Biochemist: This site on an archaeal DNA-binding protein mixes leucines, isoleucines and valines with glutamines and charged side chains, mostly on helices. How does a nanobody cover the greasy parts without stranding polar groups away from water?

The target sequence is: MTAAQDDELTRLRQQRLVEMREQMENQAISQMQEEEQAAAELQNKSNLAMAMKTVLSSEARERLARLELSRPELAEQVRQQLADLDKEGRISIPVSDLSLKKILAGLEEKKHNSSIRRI

The starting nanobody is: DVQLVESGGGVVQPGGSLRLSCVASGYGVVLLEIGWYRQAPGKEREKVAHIDVFDSIKYADSAKGRFTISRDESKNTVYLQMNSLRPEDTAAYYCRAETFFKRIVYWGQGTLVTVSS

Co-folded model of the target and the binder:
């Protein structure tokens, strides 16, 4: 091996080490952001569950729990919106099962109409 | 997009009655908080009545006992029944809707109510 080839290999190795360090740092930052997001989501879910004990009647809470089994994203969106409206003083609590049933039926119709396909 | 179309306005004598309609399209009326507003010439627009998605109803003091707001889900329509009309009820009446998610506000074009002998 010539001295010029040894210098080039050393430079490539040094470049590779810098790239690996940057990659490891980026992975660590990304992983920390994911863990922070997951913790925030879990805390929000716990806060919503506690809020629903006062915002919804027990029958309405059971209905929303049944919805969560089939439509978990929709159930969470509904909980979040009810909690937001309660914070603003824009709803009468507790929300009855009849009222919740009507809202959920309206949401099902909207989603059905949005996804109507030809045939 | 939600569209609101008001109708039922007109000319009526004092003590008369009118029923205003607000027909919604593009969105289910059960998911809308809907209110009736009015604006007389030279005055600011004011709330008259509203009904939320939980069927809770509120009226302005000037409307209590004379006006009734209601929702007809089968026709996707909200009504304002106006009884015992007075000259001071003369205004353009507007329907306002607010969506349950995202809280987007929509207005109708208005319908004119004139109460005069």
């Amino acid at each position: 091996m010539t001295a010029a080839q040894d210098d080039e290999l050393t430079r490539l190795r040094q470049q590779r080490l810098v790239e690996m360090r940057e990659q490891m740092e980026n992975q660590a930052i990304s992983q920390m952001q994911e863990e922070e997001q997951a913790a925030a989501e879990l805390q929000n879910k716990s806060n919503l569950a506690m809020a629903m004990k006062t915002v919804l009647s027990s029958e309405a809470r059971e209905r929303l729990a049944r919805l969560e089994l089939s439509r978990p994203e929709l159930a969470e969106q509904v909980r979040q919106q009810l909690a937001d409206l309660d914070k603003e003083g824009r709803i009468s609590i507790p929300v009855s099962d009849l009222s919740l049933k009507k809202i959920l039926a309206g949401l099902e119709e909207k989603k059905h109409n949005s996804s109507i396909r030809r045939i | 997009d939600v569209q609101l179309v008001e109708s039922g306005g007109g000319v009526v004598q004092p003590g008369g009655s009118l029923r205003l309609s607000c027909v919604a399209s593009g969105y289910g009326v059960v998911l809308l908080e809907i209110g009736w507003y009015r604006q007389a010439p030279g005055k600011e627009r004011e709330k008259v009545a509203h009904i939320d998605v939980f069927d809770s109803i509120k009226y302005a003091d000037s409307a209590k006992g004379r006006f009734t707001i209601s929702r007809d889900e089968s026709k996707n329509t909200v009504y304002l029944q106006m009884n015992s009309l007075r000259p001071e009820d003369t205004a353009a009446y507007y329907c306002r809707a607010e969506t349950f998610f995202k809280r987007i506000v929509y207005w109708g074009q208005g319908t004119l109510v004139t109460v005069s002998s």

Structural biologist: Every structure and effect on binding here is computed, not measured. Numbering runs sequentially along each chain, without an antibody scheme. Initially, the binder's L31 in CDR1, F54 in CDR2, and F100 and F101 in CDR3 cover hydrophobic residues. Its E33 and E98 form salt bridges with target R90, its D55 and E73 with target K102, and its R103 with target E88.

Biochemist: Would you expect Y to F at position 27, E to D at 33 and F to W at 54 to destabilise the complex?

Structural biologist: Yes, it is predicted to be greatly destabilised. Originally, binder Y27 rests on target K110, E33 pairs with target R90, and F54 sits among target L82, L85, I91, V95 and I103. The mutant has no reliable pose, so I cannot single out a culprit.

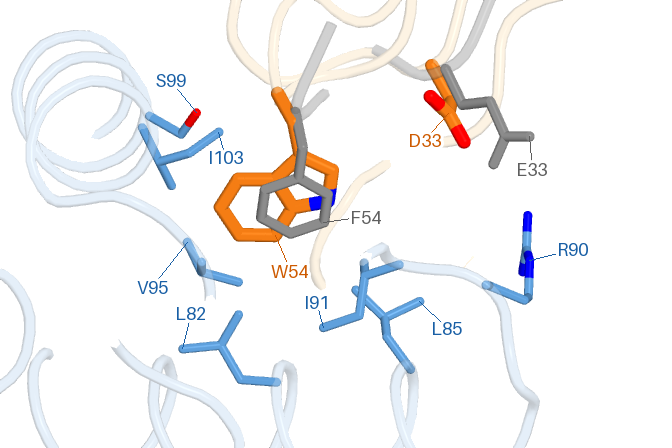
F to W at position 54 and E to D at 33 near target L85, R90 and I91, with old side chains gray, new ones orange and target residues blue. The close-ups each come from a single predicted structure, whose polar contacts are dashed; the text counts only contacts that most of the models share.

Biochemist: Is F to L at position 101 worth synthesizing for tighter binding?

Structural biologist: Likely yes: predicted binding improves, making this the best design so far. Leucine keeps the ring's contacts with target Q77, V78 and L107 but gives up Q81. Binder R103 now lies against that glutamine, and F100 reaches target I103. A smaller side chain may let CDR3 settle closer.

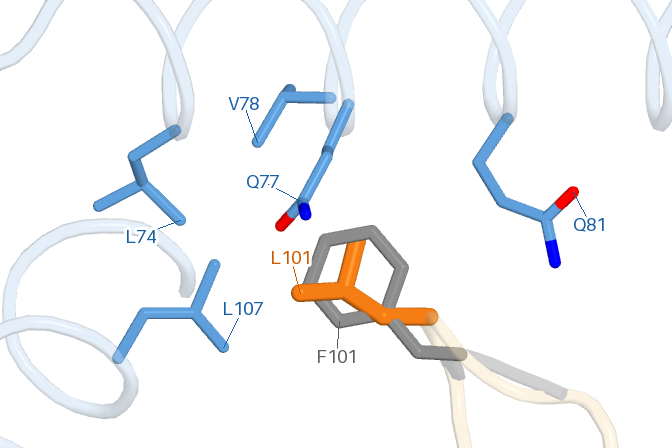
F to L at position 101, beside target Q77, V78, Q81 and L107.

Biochemist: Building on that, does R to K at position 103 improve affinity?

Structural biologist: No, predicted affinity drops. Either side chain touches target Q81, pairs with E88 and sits near the like-charged R90, so the contacts don't explain the loss.

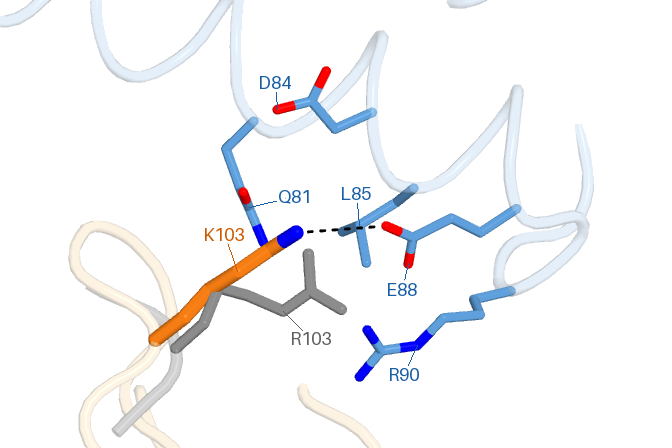
R to K at position 103, beside target Q81, E88 and R90.

Biochemist: Assume L to R at position 101 is introduced. Is binding predicted to drop?

Structural biologist: Yes, sharply. Leucine lies against target Q77, V78 and L107, whereas the arginine mutant cannot be placed with confidence. Burying a charge on that largely nonpolar patch is probably costly.

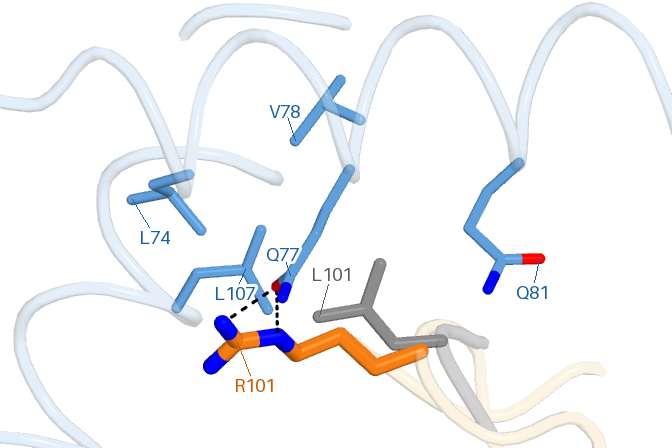
L to R at position 101, with target Q77, V78 and L107.

Biochemist: Would E to F at position 33 with L to Y at 101 destabilise the complex?

Structural biologist: Yes, it is likely destabilised. Binder F33 leans on target R90 but cannot form the salt bridge. Y101 hydrogen-bonds to target Q77 while losing V78 and L107. The pose also shifts, with binder V30 taking over from L31 on target I103 and G106. Either replacement could be responsible.

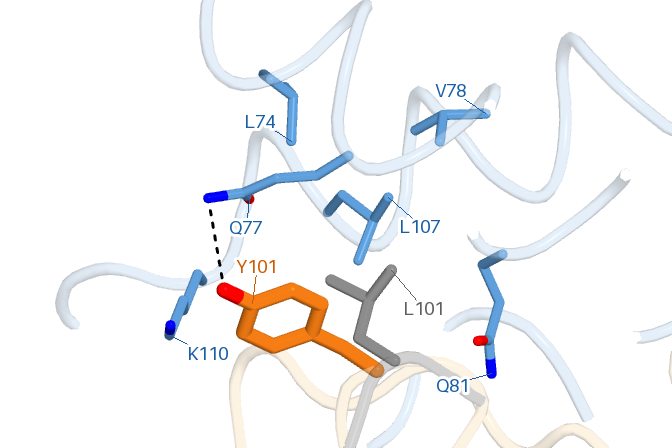
L to Y at position 101, with target Q77, V78 and L107.

Biochemist: Is F to K at position 54 worth making?

Structural biologist: No, it is predicted to bind far worse. The ring nestles among target L82, I91, V95 and I103, and with lysine no dependable pose emerges. That cluster presumably offers nothing to compensate for stripping water from a charge.

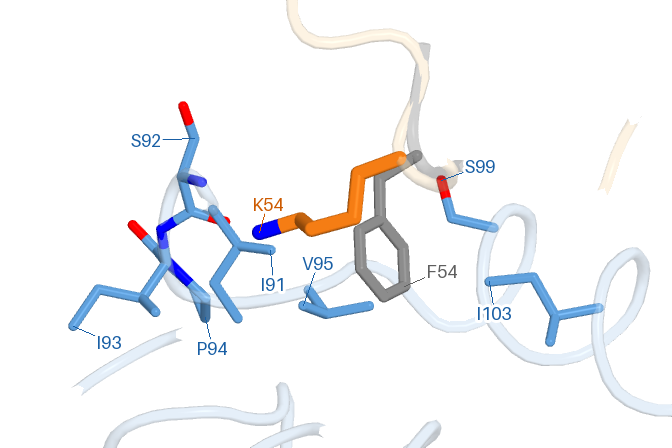
F to K at position 54, laid onto the earlier design's pose near target I91, V95 and I103.

Biochemist: Tell me whether L to F at position 31, D to N at 52 and L to F at 101 together improve affinity.

Structural biologist: No, computed affinity falls. Binder residue 31 moves from target I103, G106 and L107 to K102, A105, G106 and E109. In CDR2, N52 gains a hydrogen bond to target R90's backbone, while F101 keeps leucine's partners. Target K102 loses its contact with binder V30 and its salt bridge to framework E73, which may outweigh the gains.

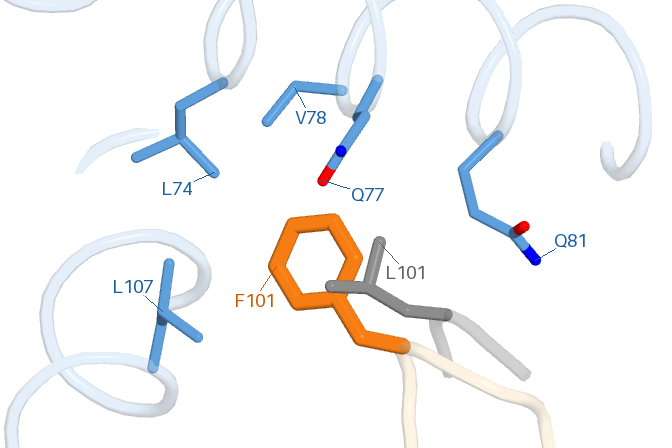
L to F at position 101, beside target Q77, V78 and L107.

Biochemist: Suppose we introduce F to L at position 100. Does predicted binding drop?

Structural biologist: Yes, it drops. Binder F100 covers target Q81, L85 and I103, and its backbone hydrogen-bonds to Q81. Leucine only grazes all three, suggesting that this spot needs the ring's reach.

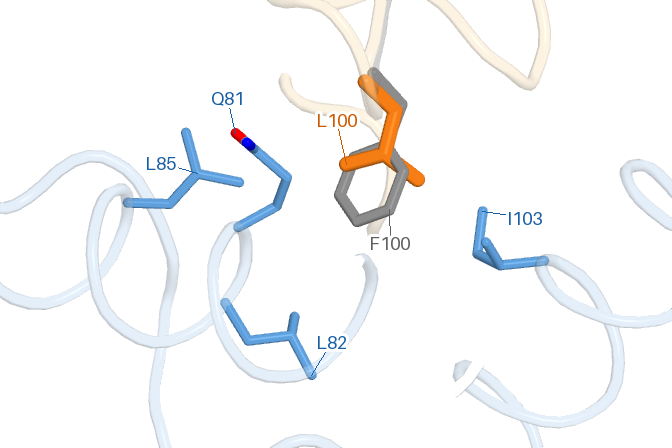
F to L at position 100, with target Q81, L85 and I103.

Biochemist: Would swapping the neighbours, F to L at position 100 and L to F at 101, destabilise the complex?

Structural biologist: Yes, that is the prediction. The original pair spans target Q77, V78, Q81, L85, I103 and L107, but the swapped pair yields no trustworthy pose. A ring at 101 apparently cannot stand in for one at 100.

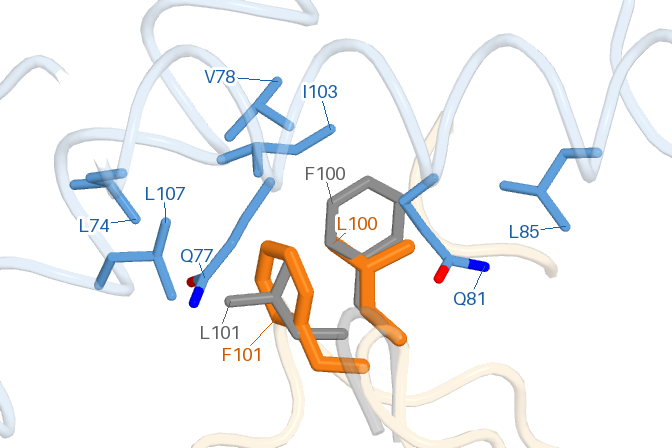
F to L at position 100 and L to F at 101, with target V78, Q81, L85 and L107.

Biochemist: Is D to L at position 52 with K to S at binder position 102 worth synthesizing?

Structural biologist: Likely yes: it is predicted to bind better and becomes the best design so far. Leucine rests against target R90, which aspartate only brushes. Binder residue 102, in CDR3, has no lasting contact either way. Elsewhere, F54 gains target S99, and both R103 and the L101 backbone hydrogen-bond to target Q81. The credit cannot be divided between the replacements.

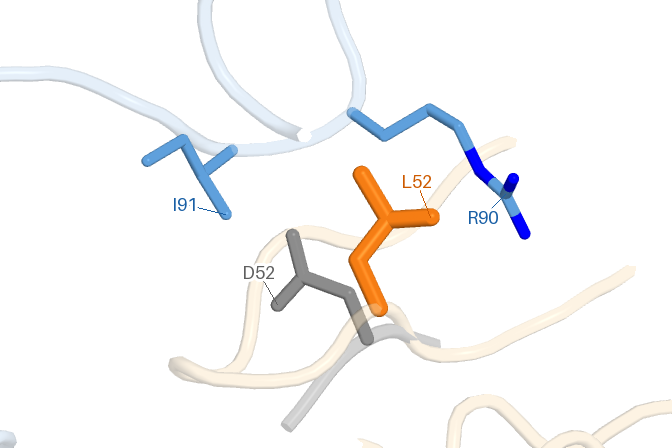
D to L at position 52, beside target R90 and I91.

Biochemist: In this new background, does F to L at position 100 improve affinity?

Structural biologist: No, modelled affinity drops again. The backbone hydrogen bond to target Q81 survives, but the ring's packing against V78, Q81, L85 and I103 goes. Binder L101 also loses target V78, so the ring may help seat its neighbour.

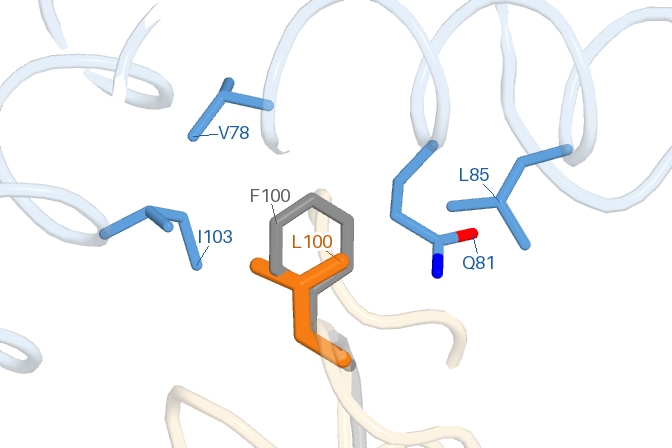
F to L at position 100, with target V78, Q81, L85 and I103.

Biochemist: Assume R to T at position 103. Is binding predicted to fall?

Structural biologist: Yes, it is. Threonine loses the salt bridge to target E88 and scarcely reaches Q81, which loses its hydrogen bonds to both this residue and binder L101. Less like-charge crowding at target R90 and a new hydrogen bond from binder K58 to target G89's backbone apparently don't compensate.

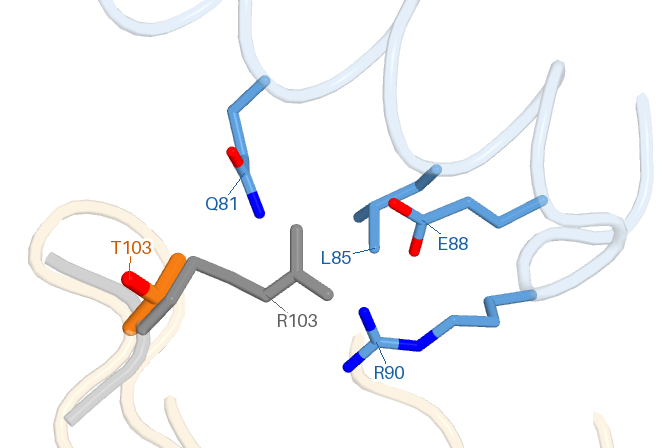
R to T at position 103, with target Q81, E88 and R90.

Biochemist: Would you expect L to D at position 52 with V to I at 105 to destabilise the complex?

Structural biologist: Yes, it is likely less stable. Aspartate only skims target R90 and I91, giving up leucine's packing against R90. Binder residue 105, in CDR3, has no consistent contact in either form. The lost packing might matter, but neither replacement is isolated.

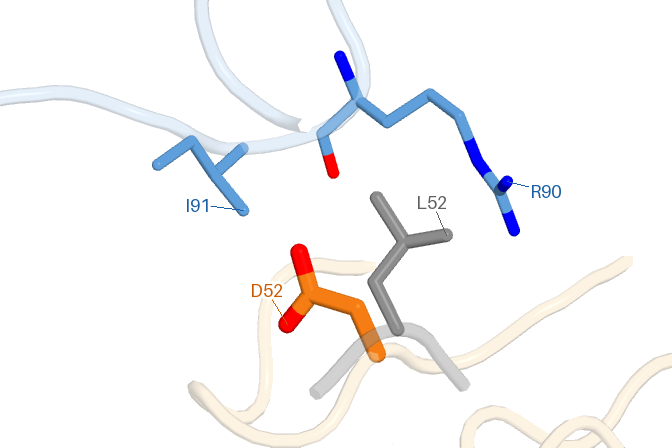
L to D at position 52, beside target R90 and I91.

Biochemist: Is a mutant with L to P at position 31, L to D at 52 and I to T at 104 worth making?

Structural biologist: Likely yes: predicted binding improves, so this becomes the best design so far. Proline gives up target I103, G106 and L107, D52 hardly meets target R90, and CDR3 residue 104 still has no steady partner. However, binder V30 gains target G106, L32 gains target L85, and binder R96 no longer crowds target R90. Proline may reshape CDR1, though that is unproven. Leucine at 52 is evidently dispensable here.

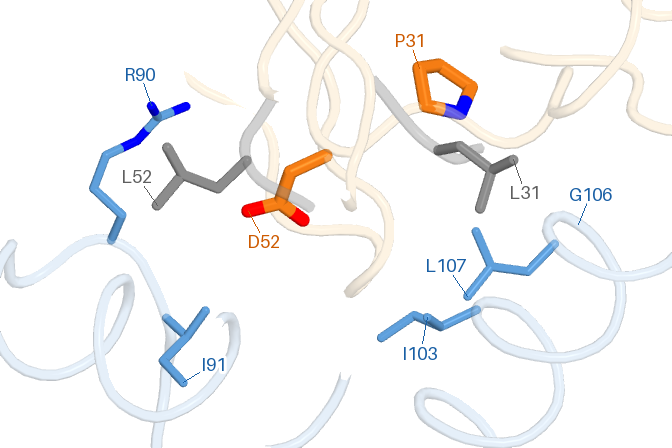
L to P at position 31 and L to D at 52, with target R90, I103, G106 and L107.

Biochemist: Do Y to F at position 27, F to L at 54 and F to D at 100 improve affinity?

Structural biologist: No, predicted affinity plunges. Beforehand, Y27 touches target K110, F54 covers target I91, V95, S99 and I103, and F100 covers target V78, Q81, L82, L85 and I103. The mutant's pose is uncertain. Removing both central rings, one for a charge, plausibly undoes the hydrophobic core.

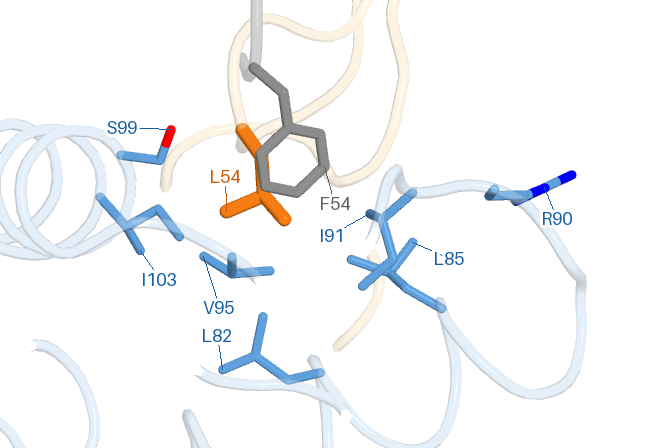
F to L at position 54, with target I91, V95, S99 and I103.

Biochemist: Suppose Y to I at position 27, G to D at 28 and L to V at 32 are introduced. Is binding expected to drop?

Structural biologist: Yes, it is predicted to drop. Binder Y27 and L32 rest on target K110 and L85 respectively, and G28 brushes target G106, but none of their replacements holds a contact. The pose shifts: binder P31 displaces V53 on target I103, and H50 hydrogen-bonds to target R90's backbone, while binder K47 brings a like charge near that arginine. The lost CDR1 packing may contribute.

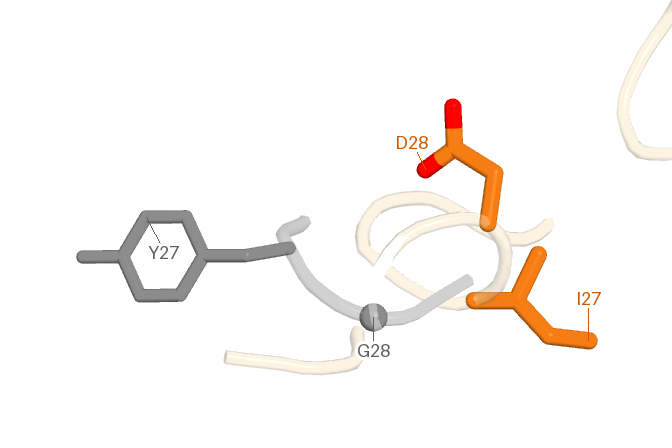
Y to I at position 27 and G to D at 28, with the old binder laid onto the new pose and no target residue close enough to draw.

Biochemist: Would L to P at position 32 alone destabilise the complex?

Structural biologist: Yes, it is likely destabilised. Proline loses the contact with target L85, as valine does in the previous mutant, so leucine's length probably matters.

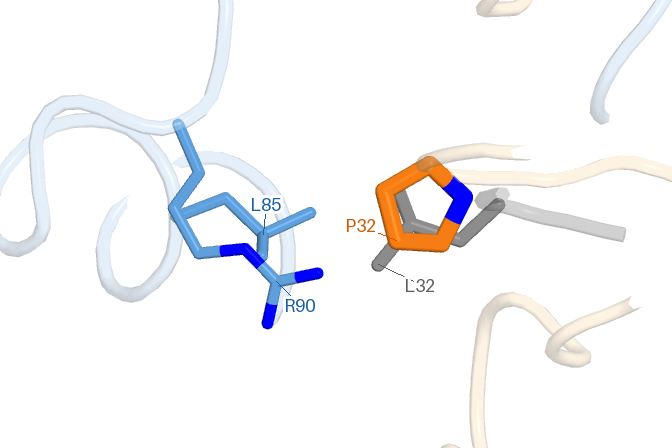
L to P at position 32, with target L85 and R90.

Biochemist: Is E to Y at position 98 worth synthesizing?

Structural biologist: No, it is predicted to bind much worse. This CDR3 glutamate forms a salt bridge with target R90, whereas tyrosine merely lies against it. Packing seems a poor substitute for charge pairing here.

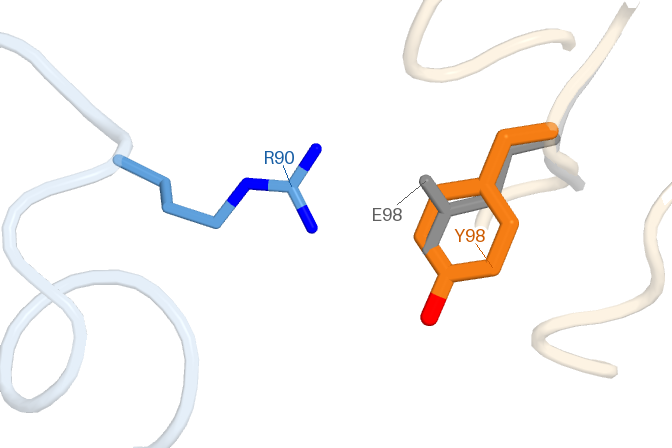
E to Y at position 98, beside target R90.

Biochemist: Which design comes out best overall?

Structural biologist: The one carrying L to P at position 31, F to L at 101, K to S at 102 and I to T at 104, with position 52 back at aspartate. It is predicted to bind far better than the start, with moderate confidence in the modelled interface.

Its sequence is: DVQLVESGGGVVQPGGSLRLSCVASGYGVVPLEIGWYRQAPGKEREKVAHIDVFDSIKYADSAKGRFTISRDESKNTVYLQMNSLRPEDTAAYYCRAETFLSRTVYWGQGTLVTVSS

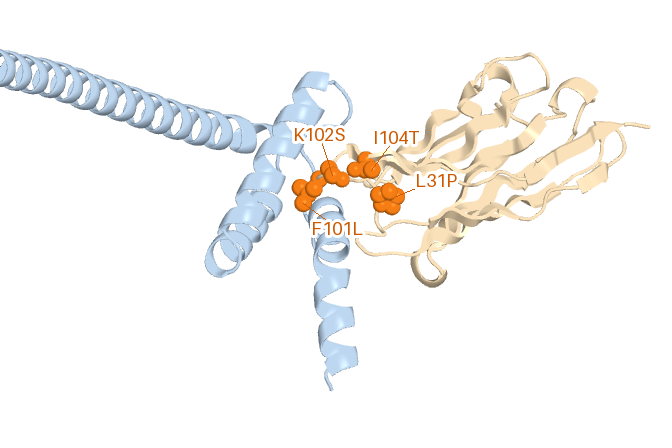
The whole final complex, with the target pale blue, the binder pale orange and side chains that differ from the start as orange spheres.

Biochemist: So what does this target want from a binder?

Structural biologist: The predictions favor a hydrophobic core with phenylalanines at binder positions 54 and 100, the first against target I91, V95 and I103, the second across target V78, L82, L85 and I103. Beside them, they favor leucine at 101 for target V78 and L107, and leucine at 32 for target L85, with the CDR3 backbone hydrogen-bonding to target Q81.

Around that core, the favored design matches charges: binder E98 and E33 with target R90, binder R103 with target E88, and binder D55 and E73 with target K102. Of these, only E98 and R103 are supported by single replacements. The predictions argue against putting charges into the core, shortening the side chains at 32 or 100, placing a ring at 101, exchanging R103 even for lysine, or trading a salt bridge with target R90 for aromatic packing.